Interviewer: The target is large ribosomal subunit protein uL6: MSRIGKKPIAIPEGVDVKLDGTVLTVKGPKGTLTRTLHEEVIVKVEGNEINVERPSDHKLHRALHGTTRSIIANMVEGVTNGFSKTLELVGVGYRATKSGSNLTLNVGYSHPVEITPEQGIEFEVPAQTQIIVKGIDKERVGQIASEIRAVRRPEPYKGKGIRYQGERVRRKEGKTGKK

The starting nanobody, numbered sequentially, is: QVQLVESGGGLVQAGDSLRLSCAASGRTSSRYSMGWFRQALGKEREFVAVINLSTGSTYYTDSVKGRFTISRDNAKNTVYLQMNSLKPEDTAVYYCARYNSRLQLKTSVEHLFDYWGQGTQVTVSS

Predicted complex (target, then binder):
Amino acid sequence: MSRIGKKPIAIPEGVDVKLDGTVLTVKGPKGTLTRTLHEEVIVKVEGNEINVERPSDHKLHRALHGTTRSIIANMVEGVTNGFSKTLELVGVGYRATKSGSNLTLNVGYSHPVEITPEQGIEFEVPAQTQIIVKGIDKERVGQIASEIRAVRRPEPYKGKGIRYQGERVRRKEGKTGKK
Amino acid sequence: QVQLVESGGGLVQAGDSLRLSCAASGRTSSRYSMGWFRQALGKEREFVAVINLSTGSTYYTDSVKGRFTISRDNAKNTVYLQMNSLKPEDTAVYYCARYNSRLQLKTSVEHLFDYWGQGTQVTVSS
């Protein structure tokens, strides 16, 4: 009660949750995720809900409680609806294309950068200036998206590069033949 | 910090084989890609081969396909380039390089690689 903290995590229809000691397995329509949880956080699977409790109000237990709840909520969301991260290409001639499952980036290098998706990751290219990274594991989707962005980070003068959708790129005032 | 040290270069005759090694220190995961590049005298450095350390996926420049094989030994933190049927055109300084990303590359662009070895000379006489 007082140490439950936030509201319980609902288990949607079609999602199975199994807790074996500290190992949580969540299976849903889009796949299965397994994670080892921290020993000091109390996790209870009760009916159609998952409750996360902490053994004390100590700041370590509050931090672990919040992190653990987020992990579990993301596992449930991931196997149910999935996660995606959208990237945008900015710059004349910068484009993304898809060949089968592979992502091809033309972003100002002498040759295109071609990337094969890892297991559990899918690329979509709804426009030549837009890439969607999809998967059931939020952390993996975020990691892959951040690494695609790193292929050509936005430069500070013209903002050319690969950015997250909605990312603000700080521009420096140029002193030379900029632009 | 990552240090890359190439070895195994030398002088050989056309048709011979040679195996290059690249020993890495400081590598903490299998999410990196490792590659070989080469630079002939008076030419720009060019891509040769790349391997994804997590999946084992490989890619080669066309001029070496079927003759060169890139491989890994994770226990030794070492990447190899087995070079068979060597030609005088393969004469170059060979560089080992690391791409700090889990992306599975099918092509390699020099600018992606953030750590480089000092190179080892391979000379193929006719």

Designer: Everything said here about structure and binding is computed, not measured.

Interviewer: The first variant is S57K+L103V+K106F. S57, in CDR2, has no steady contact. In CDR3, L103 rests against target I115, I144, E147 and I148, and K106 pairs backbones with target E114.

Designer: It is a better predicted binder and becomes the parent sequence. K57 forms a salt bridge with E114, V103 gives up I148, and F106 keeps the backbone pairing. The pose shifts, bringing binder F47 and Y59 against target H111. The new charge pair may help, but no mutation is isolated.

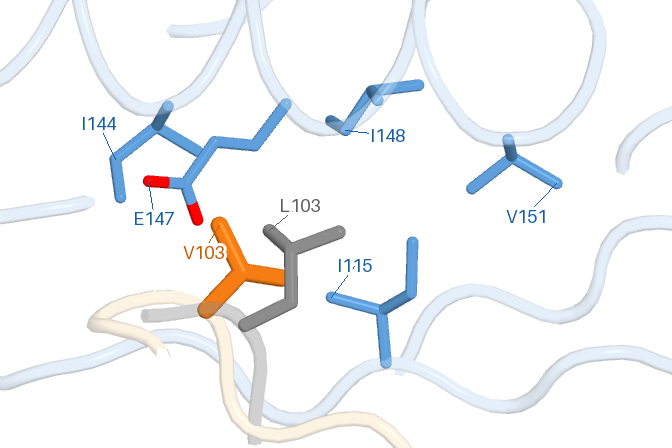
L103V near target I115, I144, E147 and I148, with old side chains gray, new ones orange and target residues blue. Only one of the repeated predictions is pictured each time, with dashes for its possible hydrogen bonds; some don't hold up in repeat predictions, and the text doesn't count them.

Interviewer: Next is Y59K+F106Y+V109T. Y59 touches target H111 and hydrogen-bonds to target E114, F106 lies along E114, and V109 meets target Y109.

Designer: Predicted affinity falls sharply, and no reliable pose emerges. Losing the ring at 59 or adding polarity at 109 could be responsible.

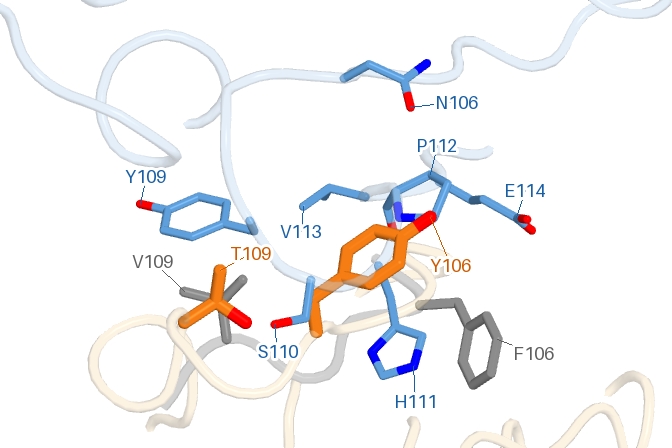
F106Y+V109T overlaid on the parent's pose, near target Y109, H111, V113 and E114.

Interviewer: What about K57S+V109S+L112Y? K57 pairs with target E114, V109 touches target Y109, and L112 touches target V151.

Designer: This is a much poorer predicted binder, with an uncertain placement. It removes a salt bridge and makes nonpolar contact residues more polar, and either could hurt.

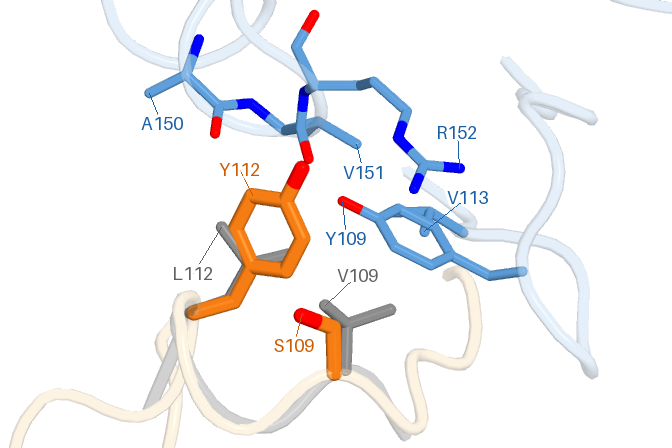
L112Y+V109S overlaid on the parent's pose, near target Y109, V113 and V151.

Interviewer: And V109A alone, trimming the side chain against target Y109?

Designer: It is predicted to bind far more weakly. Yet A109 still reaches Y109, binder H111 joins it there, and binder S108 meets target H111. The contacts don't explain the loss.

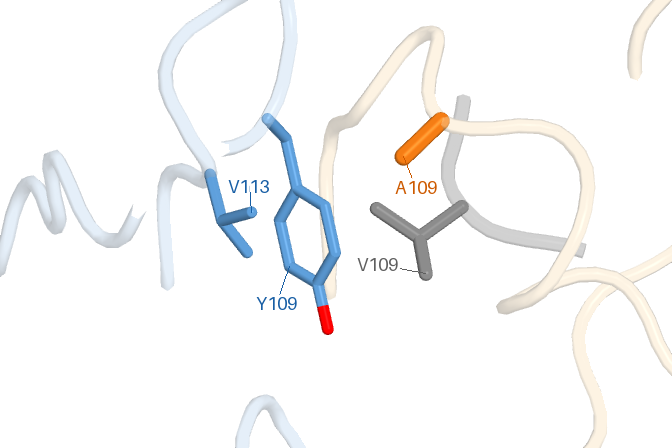
V109A beside target Y109 and V113.

Interviewer: Now Y59F+R102K+L105D. Y59 contacts target H111 and E114. R102 forms a salt bridge with target E118 but lies against the like-charged target R140, and L105 touches target I115.

Designer: Predicted affinity is much lower, and the pose is unreliable. Putting a carboxylate against nonpolar I115 is a plausible cause, though the hydroxyl at 59 also disappears.

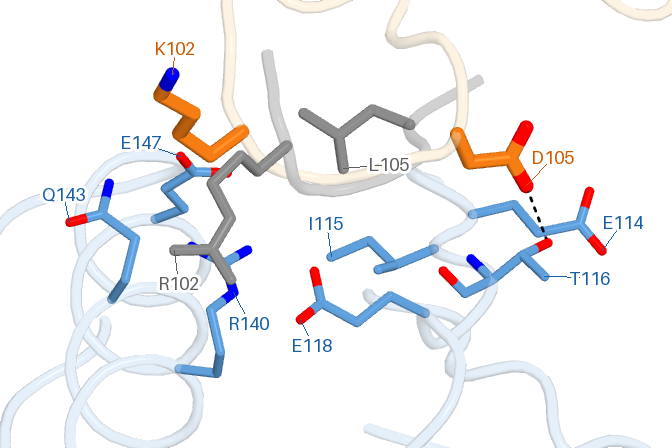
L105D+R102K near target I115, E118, R140 and E147.

Interviewer: How about V103I+T107S+V109A? V103 sits against target I115, I144 and E147, T107 against target V113, and V109 against target Y109.

Designer: Predicted affinity is about unchanged, so the parent sequence stays. Those contacts persist and I103 adds a backbone hydrogen bond to E147, while binder L112 leaves target V151. The cost of V109A evidently depends on its company.

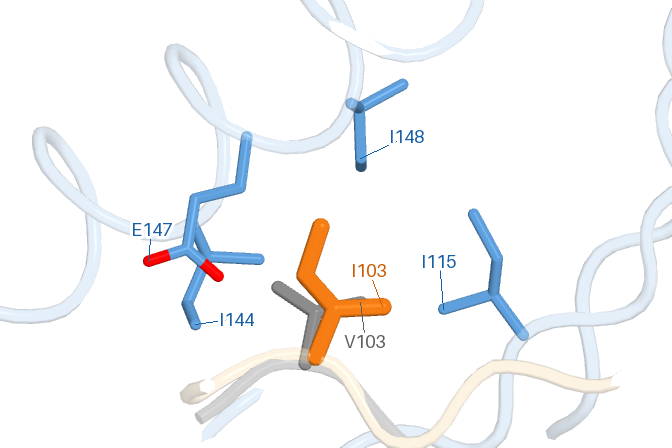
V103I among target I115, I144, E147 and I148.

Interviewer: Then L105I+T107S+V109A, at positions touching target I115, V113 and Y109 respectively?

Designer: Predicted affinity rises, and this is the new parent sequence. Each position keeps its partner, binder K57 nestles against target E114, and binder Y59 reaches target P112. Branched isoleucine may suit the extended backbone at 105, but the gain belongs to the combination.

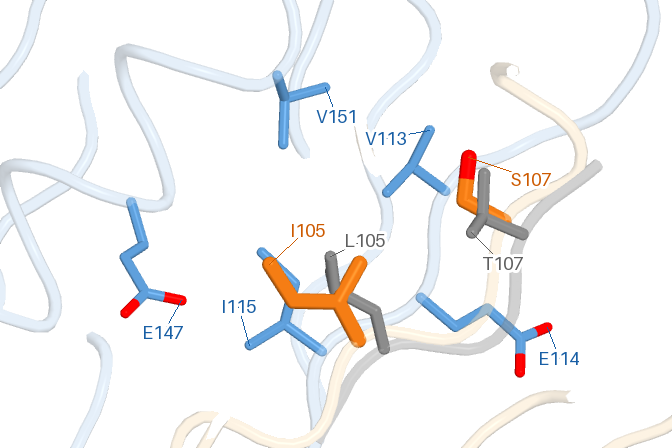
L105I+T107S near target V113, I115, E147 and V151.

Interviewer: Next, V103I+F106L+A109P. V103 contacts target I144 and E147, F106 pairs with target E114, and A109 touches target Y109.

Designer: The variant is predicted to bind much more weakly, without a dependable pose. V103I was tolerated in another combination, so suspicion leans toward losing the ring at 106 or constraining the loop with proline.

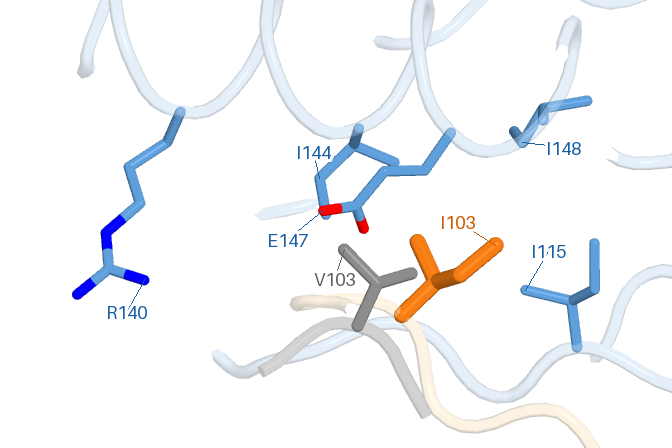
V103I near target I115, R140, I144 and E147.

Interviewer: What of R102K+F106D+S107L? R102 is near target R140, F106 lies along target E114, and S107 touches target V113.

Designer: Predicted affinity drops steeply, and the placement is doubtful. Aspartate could repel E114, and leucine may be too bulky beside V113.

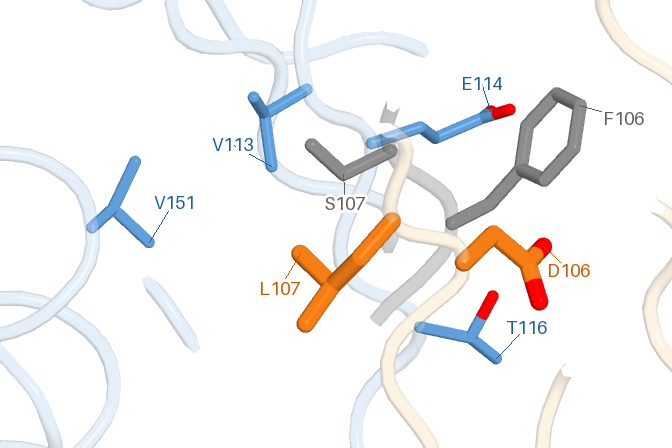
F106D+S107L near target V113, E114 and T116.

Interviewer: Consider N100D+R102Y+F106L. N100 has no lasting contact, R102 sits by target R140, and F106 lies along target E114.

Designer: It is a far poorer predicted binder, although Y102 hydrogen-bonds to R140 and spreads over target Q143, I144 and E147. D100 makes no steady contact, L106 keeps only the backbone pairing, and binder S101 loses its hydrogen bond to E147. Making the loop more negative near the target's glutamates may outweigh the new packing.

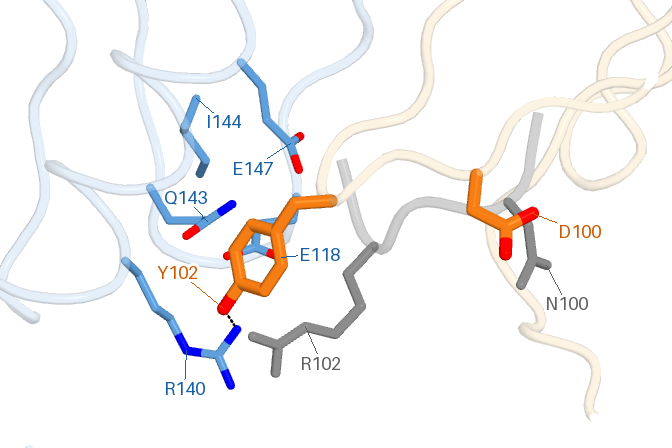
R102Y+N100D near target E118, R140, Q143 and E147.

Interviewer: And Y99R, in CDR3, where the tyrosine hydrogen-bonds to target E147?

Designer: This one is predicted to bind more tightly and takes over as the parent sequence. R99 forms a salt bridge with E147, and binder I105 gains contact with E147 and target V151, though F106's side chain leaves E114. The mutation stands alone, and charge complementarity is the likely reason.

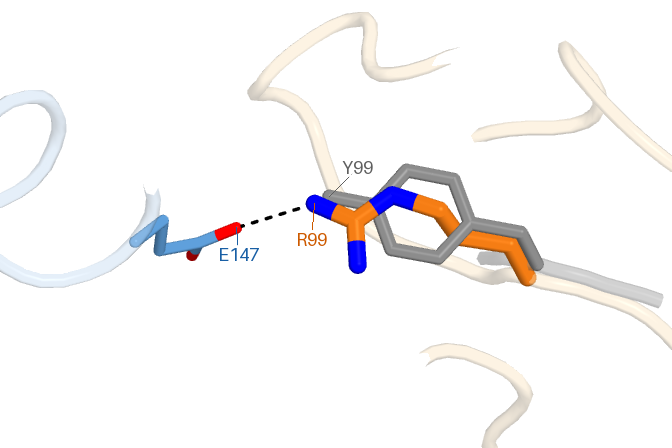
Y99R beside target E147.

Interviewer: Next comes R99F+S101L+V103Y. R99 and S101 make polar contacts with target E147, and V103 touches it and target I144.

Designer: Predicted affinity is far lower, with no trustworthy pose. Phenylalanine and leucine cannot replace the polar bonds to E147, and tyrosine may crowd the helix.

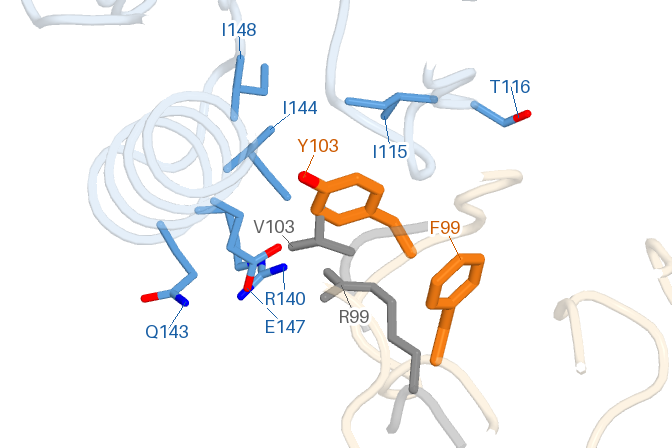
V103Y+R99F near target I115, I144, E147 and I148.

Interviewer: What about S107T, restoring threonine against target V113?

Designer: Predicted affinity holds about level, and the parent sequence keeps serine. T107 still meets V113, while binder F106 regains side-chain contact with target E114 and binder I105 loses target V151. Either small residue seems to fit here.

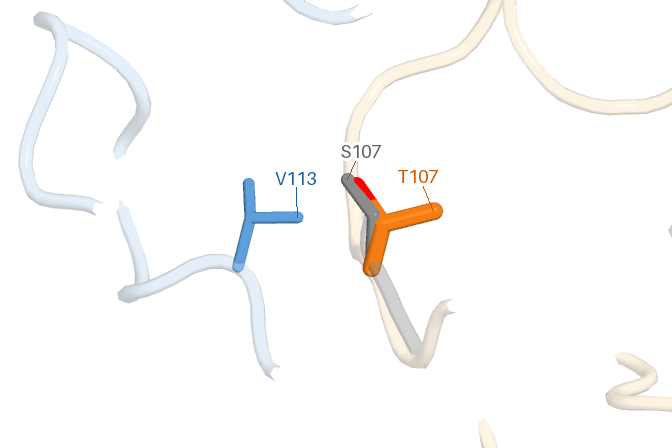
S107T beside target V113.

Interviewer: Then S101A+Q104R+L112M? S101 hydrogen-bonds to target E147, Q104 pairs backbones with target T116, and L112 touches target V151.

Designer: It is predicted to bind about as well, and is not carried forward. A101 loses the hydrogen bond, R104 keeps the pairing, and M112 still covers V151. The serine's bond appears dispensable in this combination, and a backbone contact can survive a side-chain swap.

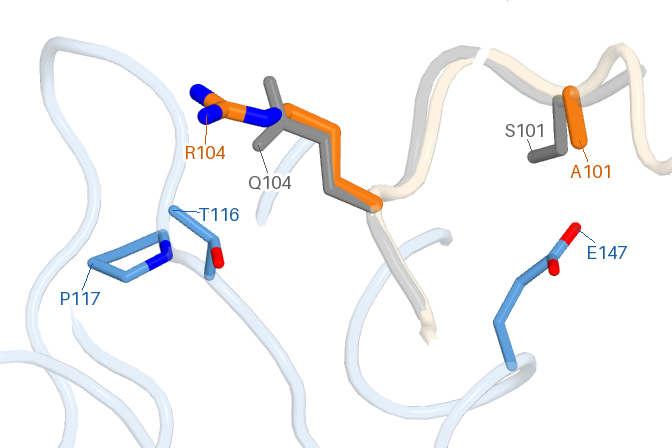
Q104R+S101A near target T116, P117 and E147.

Interviewer: Now S101N+V103I+F106I. S101 bonds to target E147, V103 touches target I144 and E147, and F106 pairs backbones with target E114.

Designer: The result is a much poorer predicted binder. N101 has no steady contact, I103 and I106 keep their partners, and binder I105 comes away from target E147 and V151. That lost packing may matter, since the bond at 101 was spared before at no net cost.

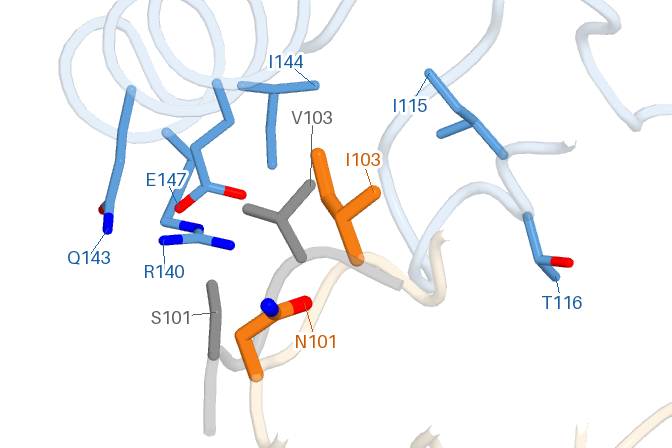
V103I+S101N near target I115, Q143, I144 and E147.

Interviewer: And Y59S+F106K+A109W? Y59 lies against target H111 and P112, hydrogen-bonding to the latter's backbone. F106 pairs with target E114, and A109 touches target Y109.

Designer: Predicted affinity falls a long way, and the pose cannot be trusted. Serine probably cannot fill the tyrosine's place, and tryptophan may be too large beside Y109.

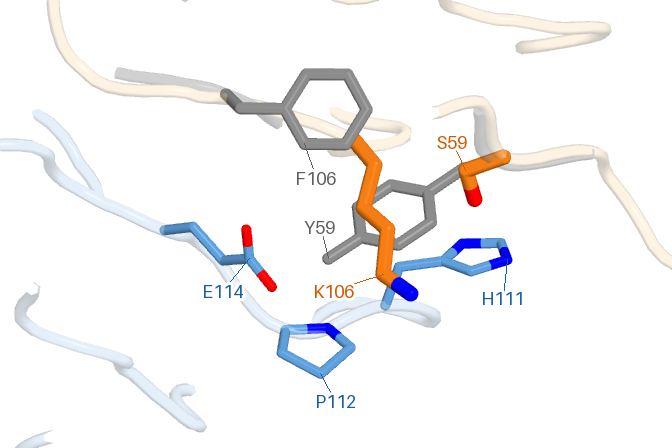
Y59S+F106K overlaid on the parent's pose, near target H111, P112 and E114.

Interviewer: Which design comes out best overall?

Designer: The one carrying S57K+Y99R+L103V+L105I+K106F+T107S+V109A. It has a confidently modelled interface and is a far better predicted binder than the start. Its sequence is: QVQLVESGGGLVQAGDSLRLSCAASGRTSSRYSMGWFRQALGKEREFVAVINLSTGKTYYTDSVKGRFTISRDNAKNTVYLQMNSLKPEDTAVYYCARRNSRVQIFSSAEHLFDYWGQGTQVTVSS

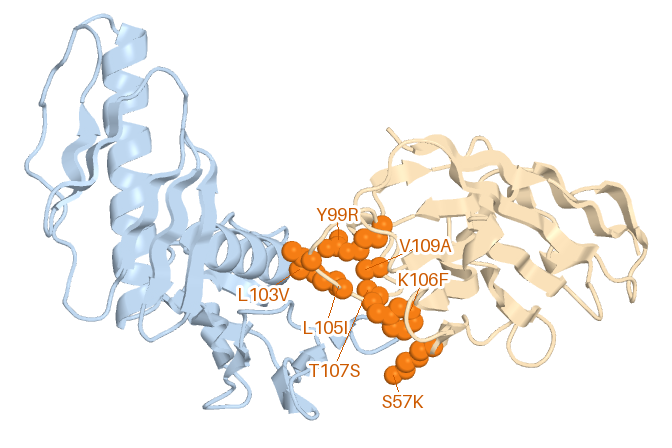
The final complex, with the target pale blue, the binder pale orange and side chains that differ from the start as orange spheres.

Interviewer: What does this target want from a binder?

Designer: The predictions favor a CDR3 that runs along the target's strand, with binder 104 and 106 pairing backbones with target T116 and E114. They favor positive side chains facing its glutamates: R99 at E147, which has the clearest support, K57 at E114, and R102 at E118.

Packing comes from aliphatic binder residues, V103, I105 and L112, against target I144, I115 and V151, with a small serine or threonine at 107 beside target V113. Binder F47 and Y59 supply rings against target H111.

The predictions favor keeping Y59, R102 and F106, since every variant replacing them fares much worse, though always with other mutations present. The same caveat applies to what they disfavor: acidic residues in this stretch of CDR3, bulky ones at 103, 107 or 109, and polar ones at 109. Even alanine at 109 is costly alone and tolerated in combination, so each mutation needs judging in its context.